Researcher: The starting design is an antibody Fv against crystal protein ET79 from Nectriaceae.

Target: MSPSRSTNITIINNTTLTLTLQSSELDDGIWSQGLSPMTTLGPDSQGTCQAESAGILTGDAGSLAYTSSAGTFTFSFDDPYKGSNSYSQSAPSGYTISRSGGGGDNAGVTWIITSD

Starting design: VH: QVQLQQSDAELVKPGASVKISCKASGYTFTNRYMHWAKQKPEQGLEWIGYIFAGDDEIKYNEKFKGKATLTADKSSSTAYMQLNSLTSEDSAVYFCKRDGWFHWGQGTTLTVSS VL: DIQMTQSPASLSVSVGETVTITCRASENIYNVVAWYQQKQGKSPQLLVYAANNLKDGVPSRFSGSGSGTQYSLKINSLQSEDFGSYYCQHAYDLPLTFGGGTRLEIK

Modelled complex:
């Protein structure tokens, strides 16, 4: 059964840090089967995961937090049933997160982490 | 964090009306459906309906059409449910609930007594 | 309308026992079902969503299972704080409907 909303998330770690999943919280929906957040993102690596709607008139929303030797990286998404998608991110000092994509009901969003 | 704060318990007489409020915070009020549910003592929960505050899309459970009226005030991020022509069958705890699985108000107890 | 038939209506059990509560939907709900715990005088608290996803912070002794029209909540090694009422709810279609509830009493 195809979800009415989905957010496919790609996180690209273009740093020398190892990122370890600290939390993956949902405010709406579920993590898609076989596409739960990666527990570790090593240096110069990337990972994908996907959240999807599960219920009438619902979307998907949540946040991911990864710890590292440099601090915590956070990624938040909201793909509502009605209304515009929204995203946010935060990085510790010395690092930058850029975002691309993320539009539409079945969104693809990419976050790229780089060293300043 | 998402919070749904409901108005205080009400004691009212049959035939009266009451308006229960649900003040939302911690999310974009106009981008989410607000649902309402009724729970009579020692009974299950019943879905009353929803409102989408962004454009006032409203749907009622057929059982509650004519009994309940849902409104929303965008400026105060508050949803309201008015119950009319009250009888003892309306005595219950009423909950607001944001769409999805995760967020409920604390409940408002309504007692209809002659 | 989709009806949710929950059983049993009540149970009296001892700490340490295993409890299974079931819900039957009148038609396929494709795992779009939640389980809630409710303490007297409080709002429902989510335990399990989408049939088998445990909400963060809920003890691992709780689990959900099922598919199609048959769904279950299992509580292993019951603790004294687990008494209260339990409800299933589908969110597959409107109207949203709840099971009739299960009152769990600690013997």
């Amino acid at each position: 059964m195809s979800p009415s909303r989905s957010t496919n998330i790609t996180i690209i770690n273009n740093t020398t840090l190892t990122l370890t999943l600290q939390s993956s919280e949902l405010d709406d929906g579920i993590w898609s089967q076989g596409l739960s957040p990666m527990t570790t993102l090593g240096p110069d690596s990337q990972g994908t995961c996907q959240a999807e709607s599960a219920g009438i008139l619902t979307g998907d929303a949540g946040s991911l937090a990864y710890t590292s030797s440099a601090g915590t990286f956070t990624f938040s998404f909201d793909d509502p049933y009605k209304g515009s998608n929204s995203y946010s991110q935060s990085a510790p000092s010395g690092y930058t997160i850029s975002r691309s994509g993320g539009g539409g009901d079945n969104a693809g969003v990419t976050w790229i982490i780089t060293s300043d | 964090q998402v919070q749904l704060q409901q108005s205080d318990a009400e004691l009212v007489k049959p035939g009266a009306s009451v308006k229960i409020s649900c003040k939302a915070s911690g999310y974009t009020f106009t981008n989410r459906y607000m649902h309402w549910a009724k729970q009579k003592p020692e009974q299950g929960l019943e879905w009353i309906g929803y409102i989408f505050a962004g454009d006032d899309e409203i749907k009622y459970n057929e059982k509650f059409k004519g009994k309940a009226t849902l409104t929303a005030d965008k400026s105060s991020s508050t949803a309201y449910m008015q119950l009319n022509s009250l009888t003892s069958e309306d005595s219950a705890v009423y909950f607001c609930k944001r769409d999805g699985w995760f967020h409920w108000g604390q409940g408002t107890t309504l007692t209809v007594s002659s | 309308d989709i009806q949710m038939t929950q059983s049993p209506a009540s149970l009296s059990v001892s700490v340490g026992e295993t409890v299974t509560i079931t819900c039957r939907a009148s038609e396929n709900i494709y795992n779009v079902v939640a389980w809630y715990q409710q303490k007297q005088g409080k709002s429902p608290q989510l335990l399990v969503y989408a049939a088998n996803n445990l909400k963060d912070g809920v003890p691992s002794r709780f689990s959900g299972s099922g598919s199609g029209t048959q769904y279950s909540l299992k509580i292993n090694s019951l603790q004294s704080e687990d008494f209260g009422s339990y409800y299933c709810q589908h969110a597959y279609d409107l109207p949203l409907t709840f099971g009739g509830g299960t009152r769990l009493e600690i013997k």

How does it sit?

Modeller: All structures and binding outcomes here are computed, not measured. Numbering is sequential along each chain, and binder residues carry VH or VL.

VH D55 and VH E57 form salt bridges with target K82, while VH R32 pairs with target D28 and D78. VH aromatic rings rest against target L26, A54, L57 and Y81, and VL reaches target M1, I30 and I56.

Researcher: VL D93 only grazes target I56. What does VL D93N do?

Modeller: Predicted binding is about the same, so it is not kept. Asparagine is just as peripheral, which suggests that the charge matters little here.

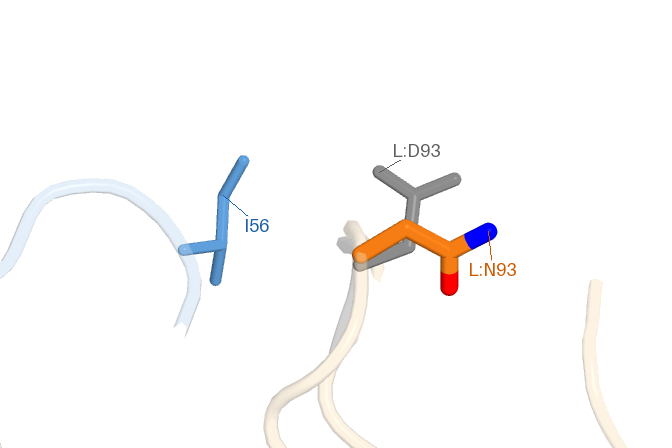
VL D93N beside target I56, with the old side chain gray, the new one orange and the target blue. Each close-up shows one of several predicted models, with close polar atoms joined by dashes; only those that persist from model to model count as bonds in the text.

Researcher: VL Y92 lies against target M1. What about VL Y92L?

Modeller: The mutant is a comparable predicted binder, and tyrosine stays. Leucine leaves target M1 and brushes target I56, while VH N31 meets target G83. The ring's contact seems dispensable.

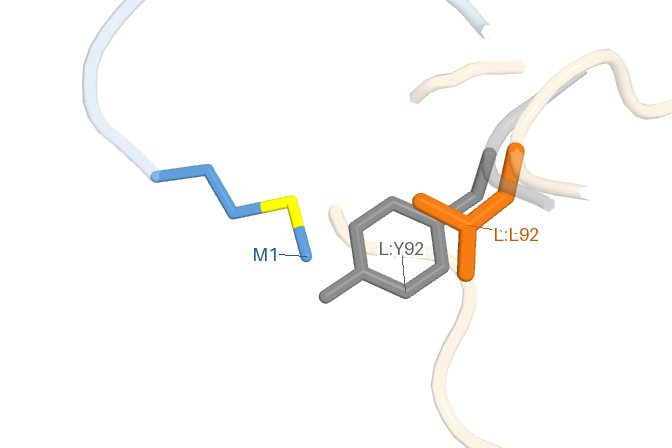
VL Y92L with target M1.

Researcher: And VL A91M, where alanine shares a backbone hydrogen bond with target I56?

Modeller: Predicted binding hardly moves, so alanine stays. The bond survives, presumably because it needs no particular side chain. Elsewhere, VH W101 trades target A54 for target D27, D28 and G29, while VH R98 and VH F102 lose contacts there.

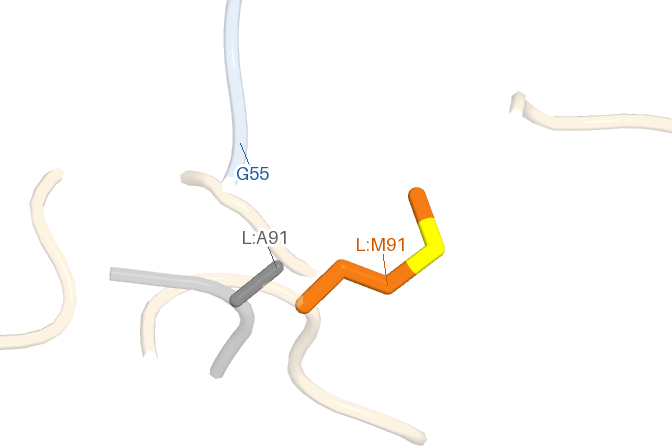
VL A91M with target G55.

Researcher: VH R32 touches target P80 and bridges to target D28 and D78. How does VH R32I fare?

Modeller: It is a poorer predicted binder and is dropped. Isoleucine makes no lasting contact, though VL A50 now touches target I30. A nonpolar side chain probably suits this acidic patch badly.

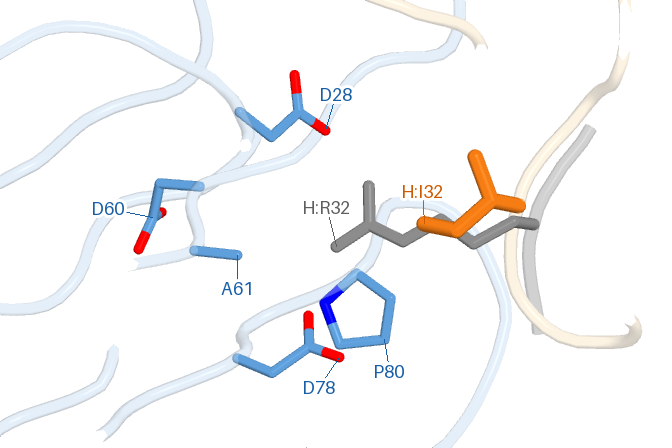
VH R32I with target D28, D78 and P80.

Researcher: What about VL Y30H with VL V32L? The tyrosine rests on target M1, and the valine scarcely reaches target A54 and G55.

Modeller: The pair is predicted to boost binding and gives the best design so far. Histidine keeps the target M1 contact, leucine settles against target A54 and G55, and VH N31 meets target G83. The longer leucine may fill space beside these small residues, but neither replacement can be credited alone.

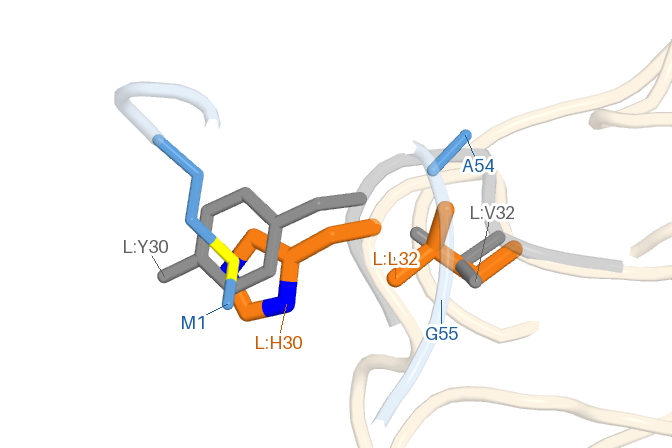
VL V32L and VL Y30H with target M1, A54 and G55.

Researcher: VH E57 pairs with target K82, and VL Y92 touches target M1. What happens with VH E57Y plus VL Y92F?

Modeller: This is a far poorer predicted binder, so neither is kept. Phenylalanine still touches target M1, but the new VH tyrosine finds no stable partner. The lost salt bridge is the likelier cause, although the replacements are not separated.

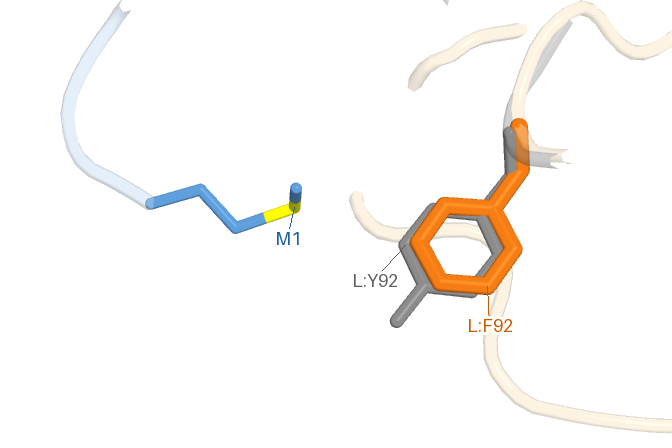
VL Y92F with target M1.

Researcher: VH R98 hydrogen-bonds to the backbone of target D27. What does VH R98Y do?

Modeller: It leaves predicted binding much as it is, and arginine stays. Tyrosine and VH V2 both lie against target D27, and VH R32 bonds to the backbone of target D60. These contacts may offset the lost bond.

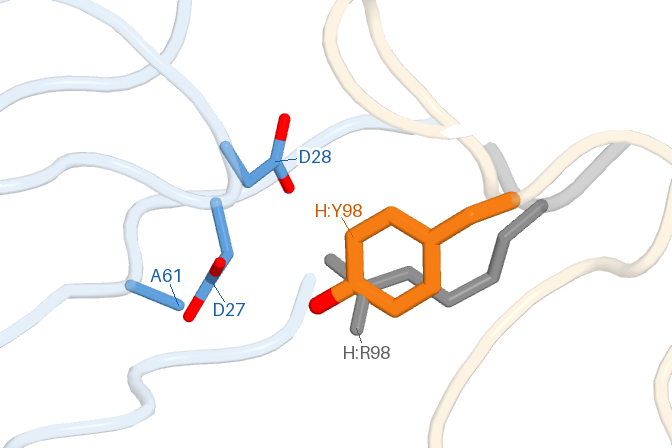
VH R98Y with target D27, D28 and A61.

Researcher: And VH R32K with VH F102N? The arginine bridges to target D28 and D78, and the phenylalanine covers target L26, D27 and D28.

Modeller: Predicted binding is about level with the best design so far, which stands. Lysine keeps the bridges, while asparagine only skims target D27. VH W101 shifts from target A54 to target D27, D28 and G29, perhaps compensating for the missing ring, and VH R98 loses its backbone bond.

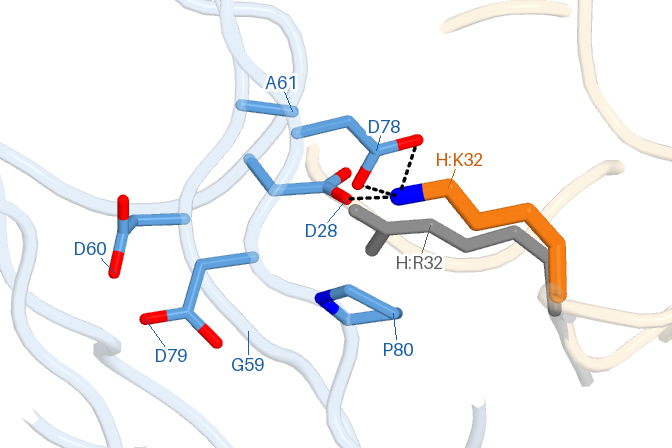
VH R32K with target D28, D78 and P80.

Researcher: VH Y33 sits against target L57 and Y81. How about VH Y33M?

Modeller: That replacement is predicted to diminish binding and is set aside. Methionine touches the same residues and adds target K82, so the contacts do not explain the decline.

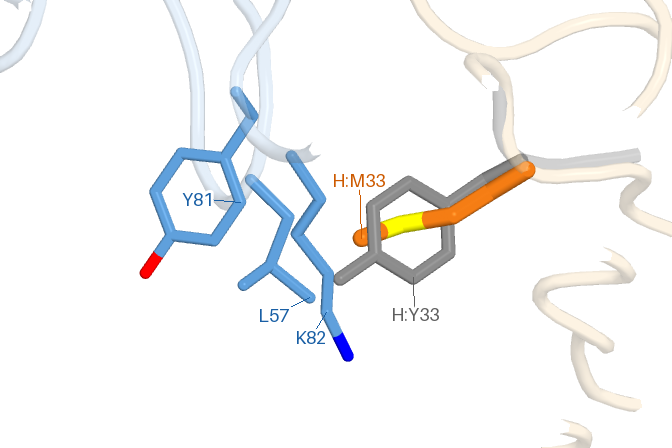
VH Y33M with target L57, Y81 and K82.

Researcher: What does VH R32N do, given arginine's salt bridges to target D28 and D78?

Modeller: The mutant is a similar predicted binder and is not adopted. Asparagine hardly reaches target D78, and VH R98 loses its bond to target D27. The bridges appear dispensable if the side chain remains polar, which isoleucine is not.

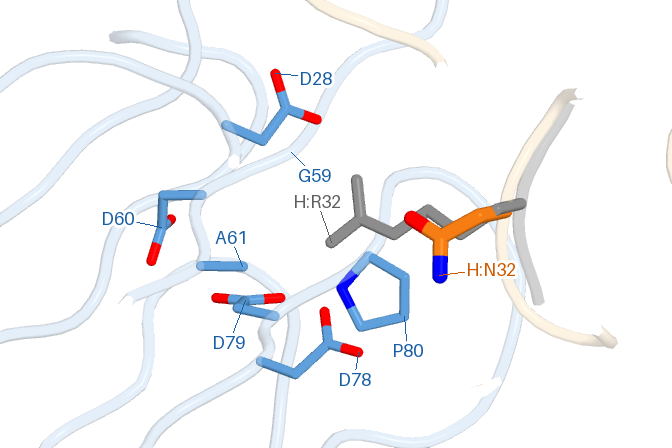
VH R32N with target D28, D78 and P80.

Researcher: VH Y50 rests on target L57, and VH F102 on target L26 through D28. What about VH Y50I plus VH F102R?

Modeller: There is little change in predicted binding, so both rings stay. Isoleucine only brushes target L57, while the new arginine lies along target L26 and D27 and bonds to the former's backbone. VH R32 and VH R98 gain salt bridges to target D27, but VH N31 loses target G83 and S84. Gains and losses may cancel.

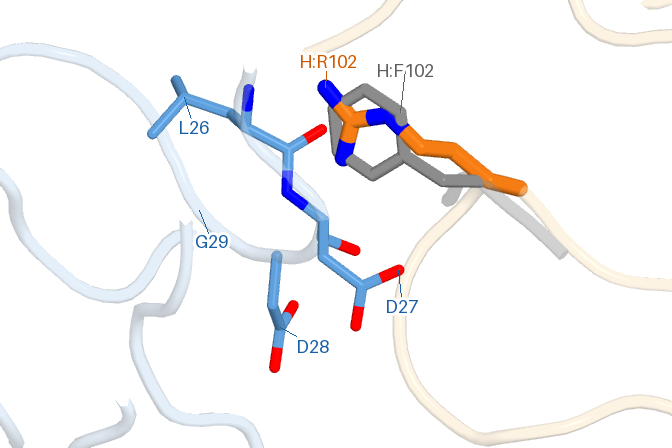
VH F102R with target L26, D27, D28 and G29.

Researcher: VH D99 sits near target D28, another negative charge. What comes of VH D99E?

Modeller: It is a better predicted binder and becomes the best design so far. The like charges remain close, but glutamate fits against target D28 and T58 and hydrogen-bonds to the backbone of target G59. VH R32 also bonds to the backbone of target D60, while VH N31 leaves target G83. The extra methylene probably supplies reach that aspartate lacks.

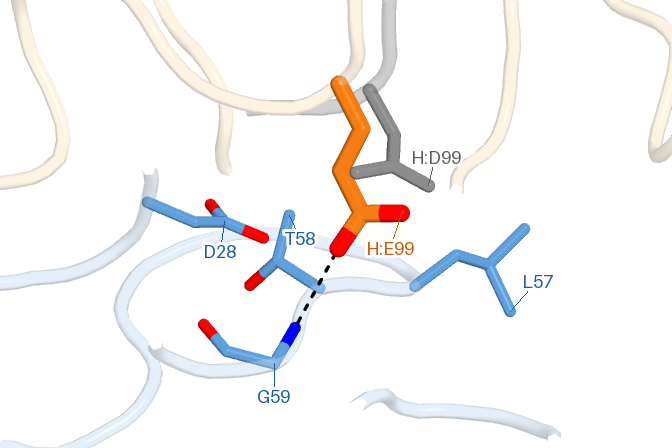
VH D99E with target D28, L57, T58 and G59.

Researcher: And VH G100T with VL L32V? The glycine grazes target D28 and T58, and the leucine rests on target A54 and G55.

Modeller: Together they are predicted to diminish binding greatly, and both are discarded. Threonine meets target T58, but VH E99 no longer lies against target D28 or T58, and valine scarcely reaches leucine's partners. Crowding in the VH loop, a gap beside VL, or both could be responsible.

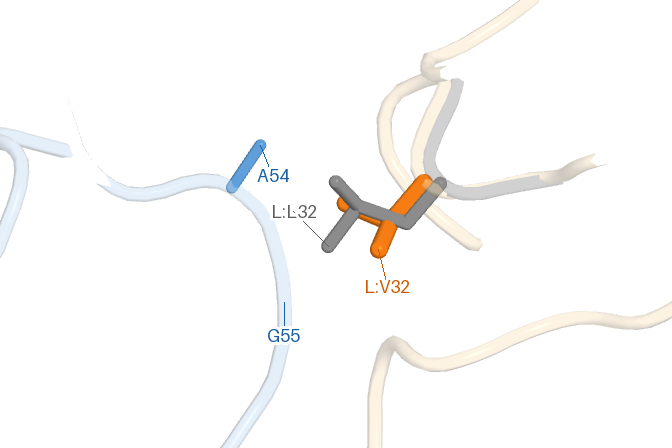
VL L32V with target A54 and G55.

Researcher: VH E57 bridges to target K82, and VL D93 skims target I56. How does VH E57W with VL D93N fare?

Modeller: The mutant is a much poorer predicted binder and is dropped. Tryptophan only brushes target K82, and asparagine still skims target I56. Since VL D93N alone makes little difference in the starting design, losing the salt bridge is the likely cause.

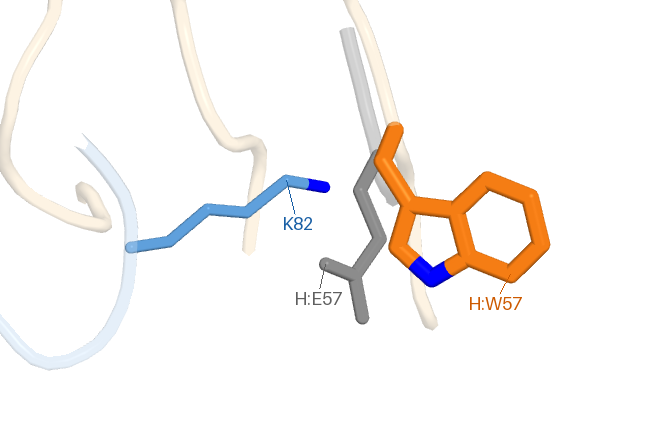
VH E57W with target K82.

Researcher: VH W101 lies against target A54. What about VH W101F?

Modeller: It is predicted to diminish binding, so tryptophan stays. Phenylalanine still touches target A54, but VH E99 loses its packing against target D28 and T58, and VH N31 swaps target P80 for G83. The larger ring may help hold its own loop in place.

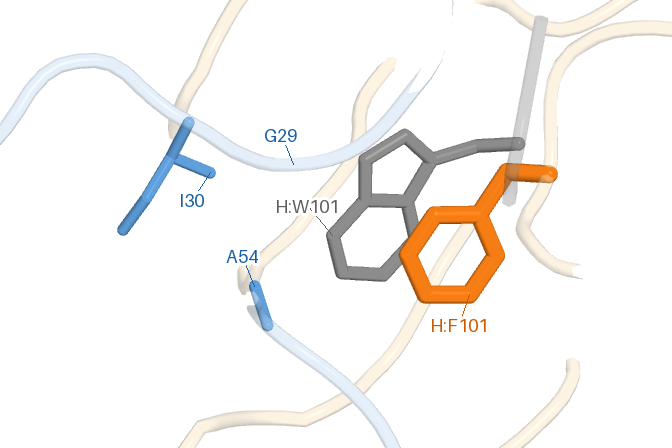
VH W101F with target G29, I30 and A54.

Researcher: VH D55 also pairs with target K82. What does VH D55G do?

Modeller: It gives a poorer predicted binder and is not kept. Glycine has no persistent target contact, though VH N31 regains target G83. Target K82 seems to prefer having both acidic partners.

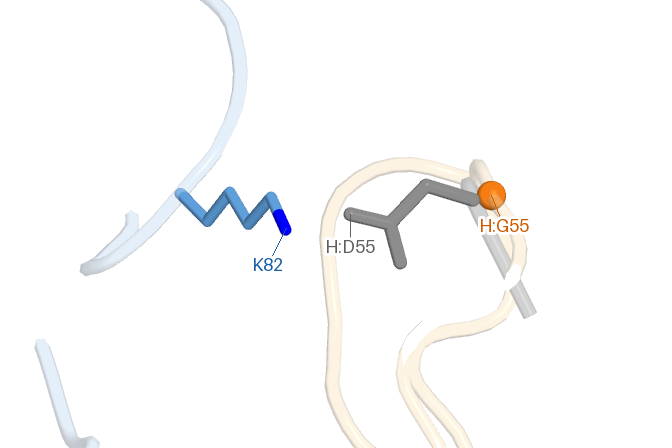
VH D55G with target K82.

Researcher: VH R32 now bridges to target D28 and D78, touches target P80 and bonds to the backbone of target D60. What about VH R32H?

Modeller: This replacement is predicted to boost binding and joins the best design so far. Histidine trades those contacts for a hydrogen bond to target D78. VH N31 gains target G83, while VH E99 loses its packing against target D28 and its bond to target G59. A compact polar ring may fit more comfortably, but the contacts alone do not explain the gain.

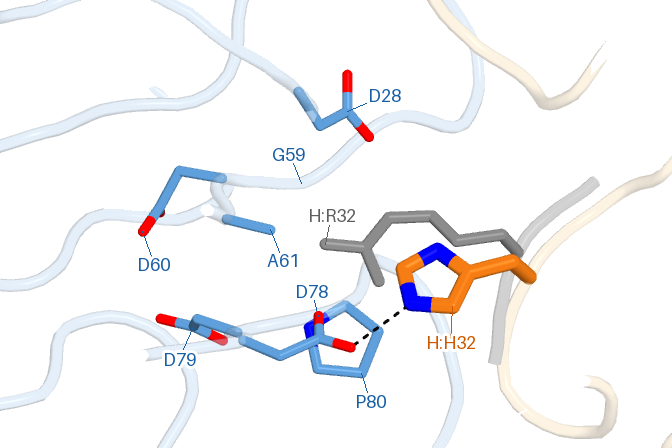
VH R32H with target D28, D60, D78 and P80.

Researcher: VH F102 covers target L26 through D28, and VL L32 covers target A54 and G55. What happens with VH F102K plus VL L32A?

Modeller: The pair is predicted to diminish binding sharply, and neither is kept. Lysine forms salt bridges with target E25 and D27, and VH W101 gains target D28 and G29, but alanine only grazes target A54. Other mutants tolerate losing VH F102, so the shortened VL side chain is the stronger suspect, though it is not isolated.

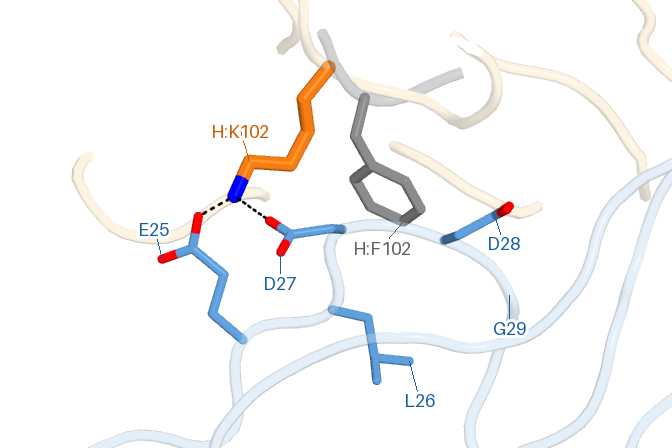
VH F102K with target E25, L26, D27 and D28.

Researcher: Which design is best overall?

Modeller: The one carrying VH R32H, VH D99E, VL Y30H and VL V32L. It is a far better predicted binder than the start, and its interface is modelled with confidence.

Final design: VH: QVQLQQSDAELVKPGASVKISCKASGYTFTNHYMHWAKQKPEQGLEWIGYIFAGDDEIKYNEKFKGKATLTADKSSSTAYMQLNSLTSEDSAVYFCKREGWFHWGQGTTLTVSS VL: DIQMTQSPASLSVSVGETVTITCRASENIHNLVAWYQQKQGKSPQLLVYAANNLKDGVPSRFSGSGSGTQYSLKINSLQSEDFGSYYCQHAYDLPLTFGGGTRLEIK

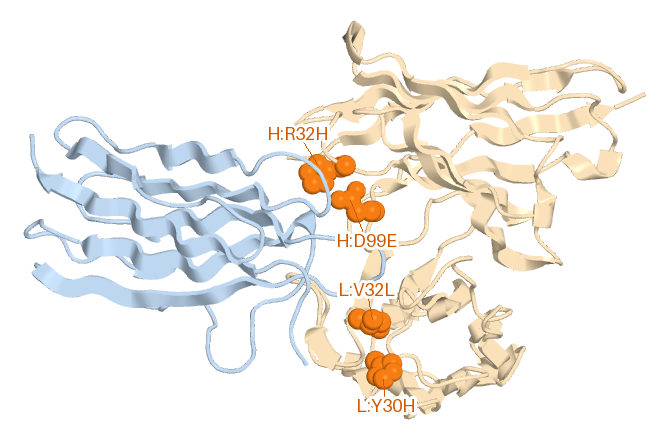
The whole final complex, with the target pale blue, the binder pale orange and side chains that differ from the start as orange spheres.

Researcher: What does this target want from a binder?

Modeller: The predictions favor acidic side chains at VH 55 and VH 57 around target K82, and glutamate at VH 99, long enough to reach target T58. Beside target D78, they favor a polar residue at VH 32, with histidine the best of those tried. They prefer tyrosine at VH 33 against target L57 and Y81, and tryptophan at VH 101 against target A54.

Leucine at VL 32 also appears favored over target A54 and G55, although it only ever changes alongside another residue. VL 91 through 93 and VH 98 tolerate the single replacements tried.

The predictions argue against removing either acid beside target K82, putting a nonpolar residue at VH 32, giving up the VH 33 ring, shrinking VH 101 and, probably, shortening VL 32. Extra contacts or salt bridges do not by themselves make a better predicted binder.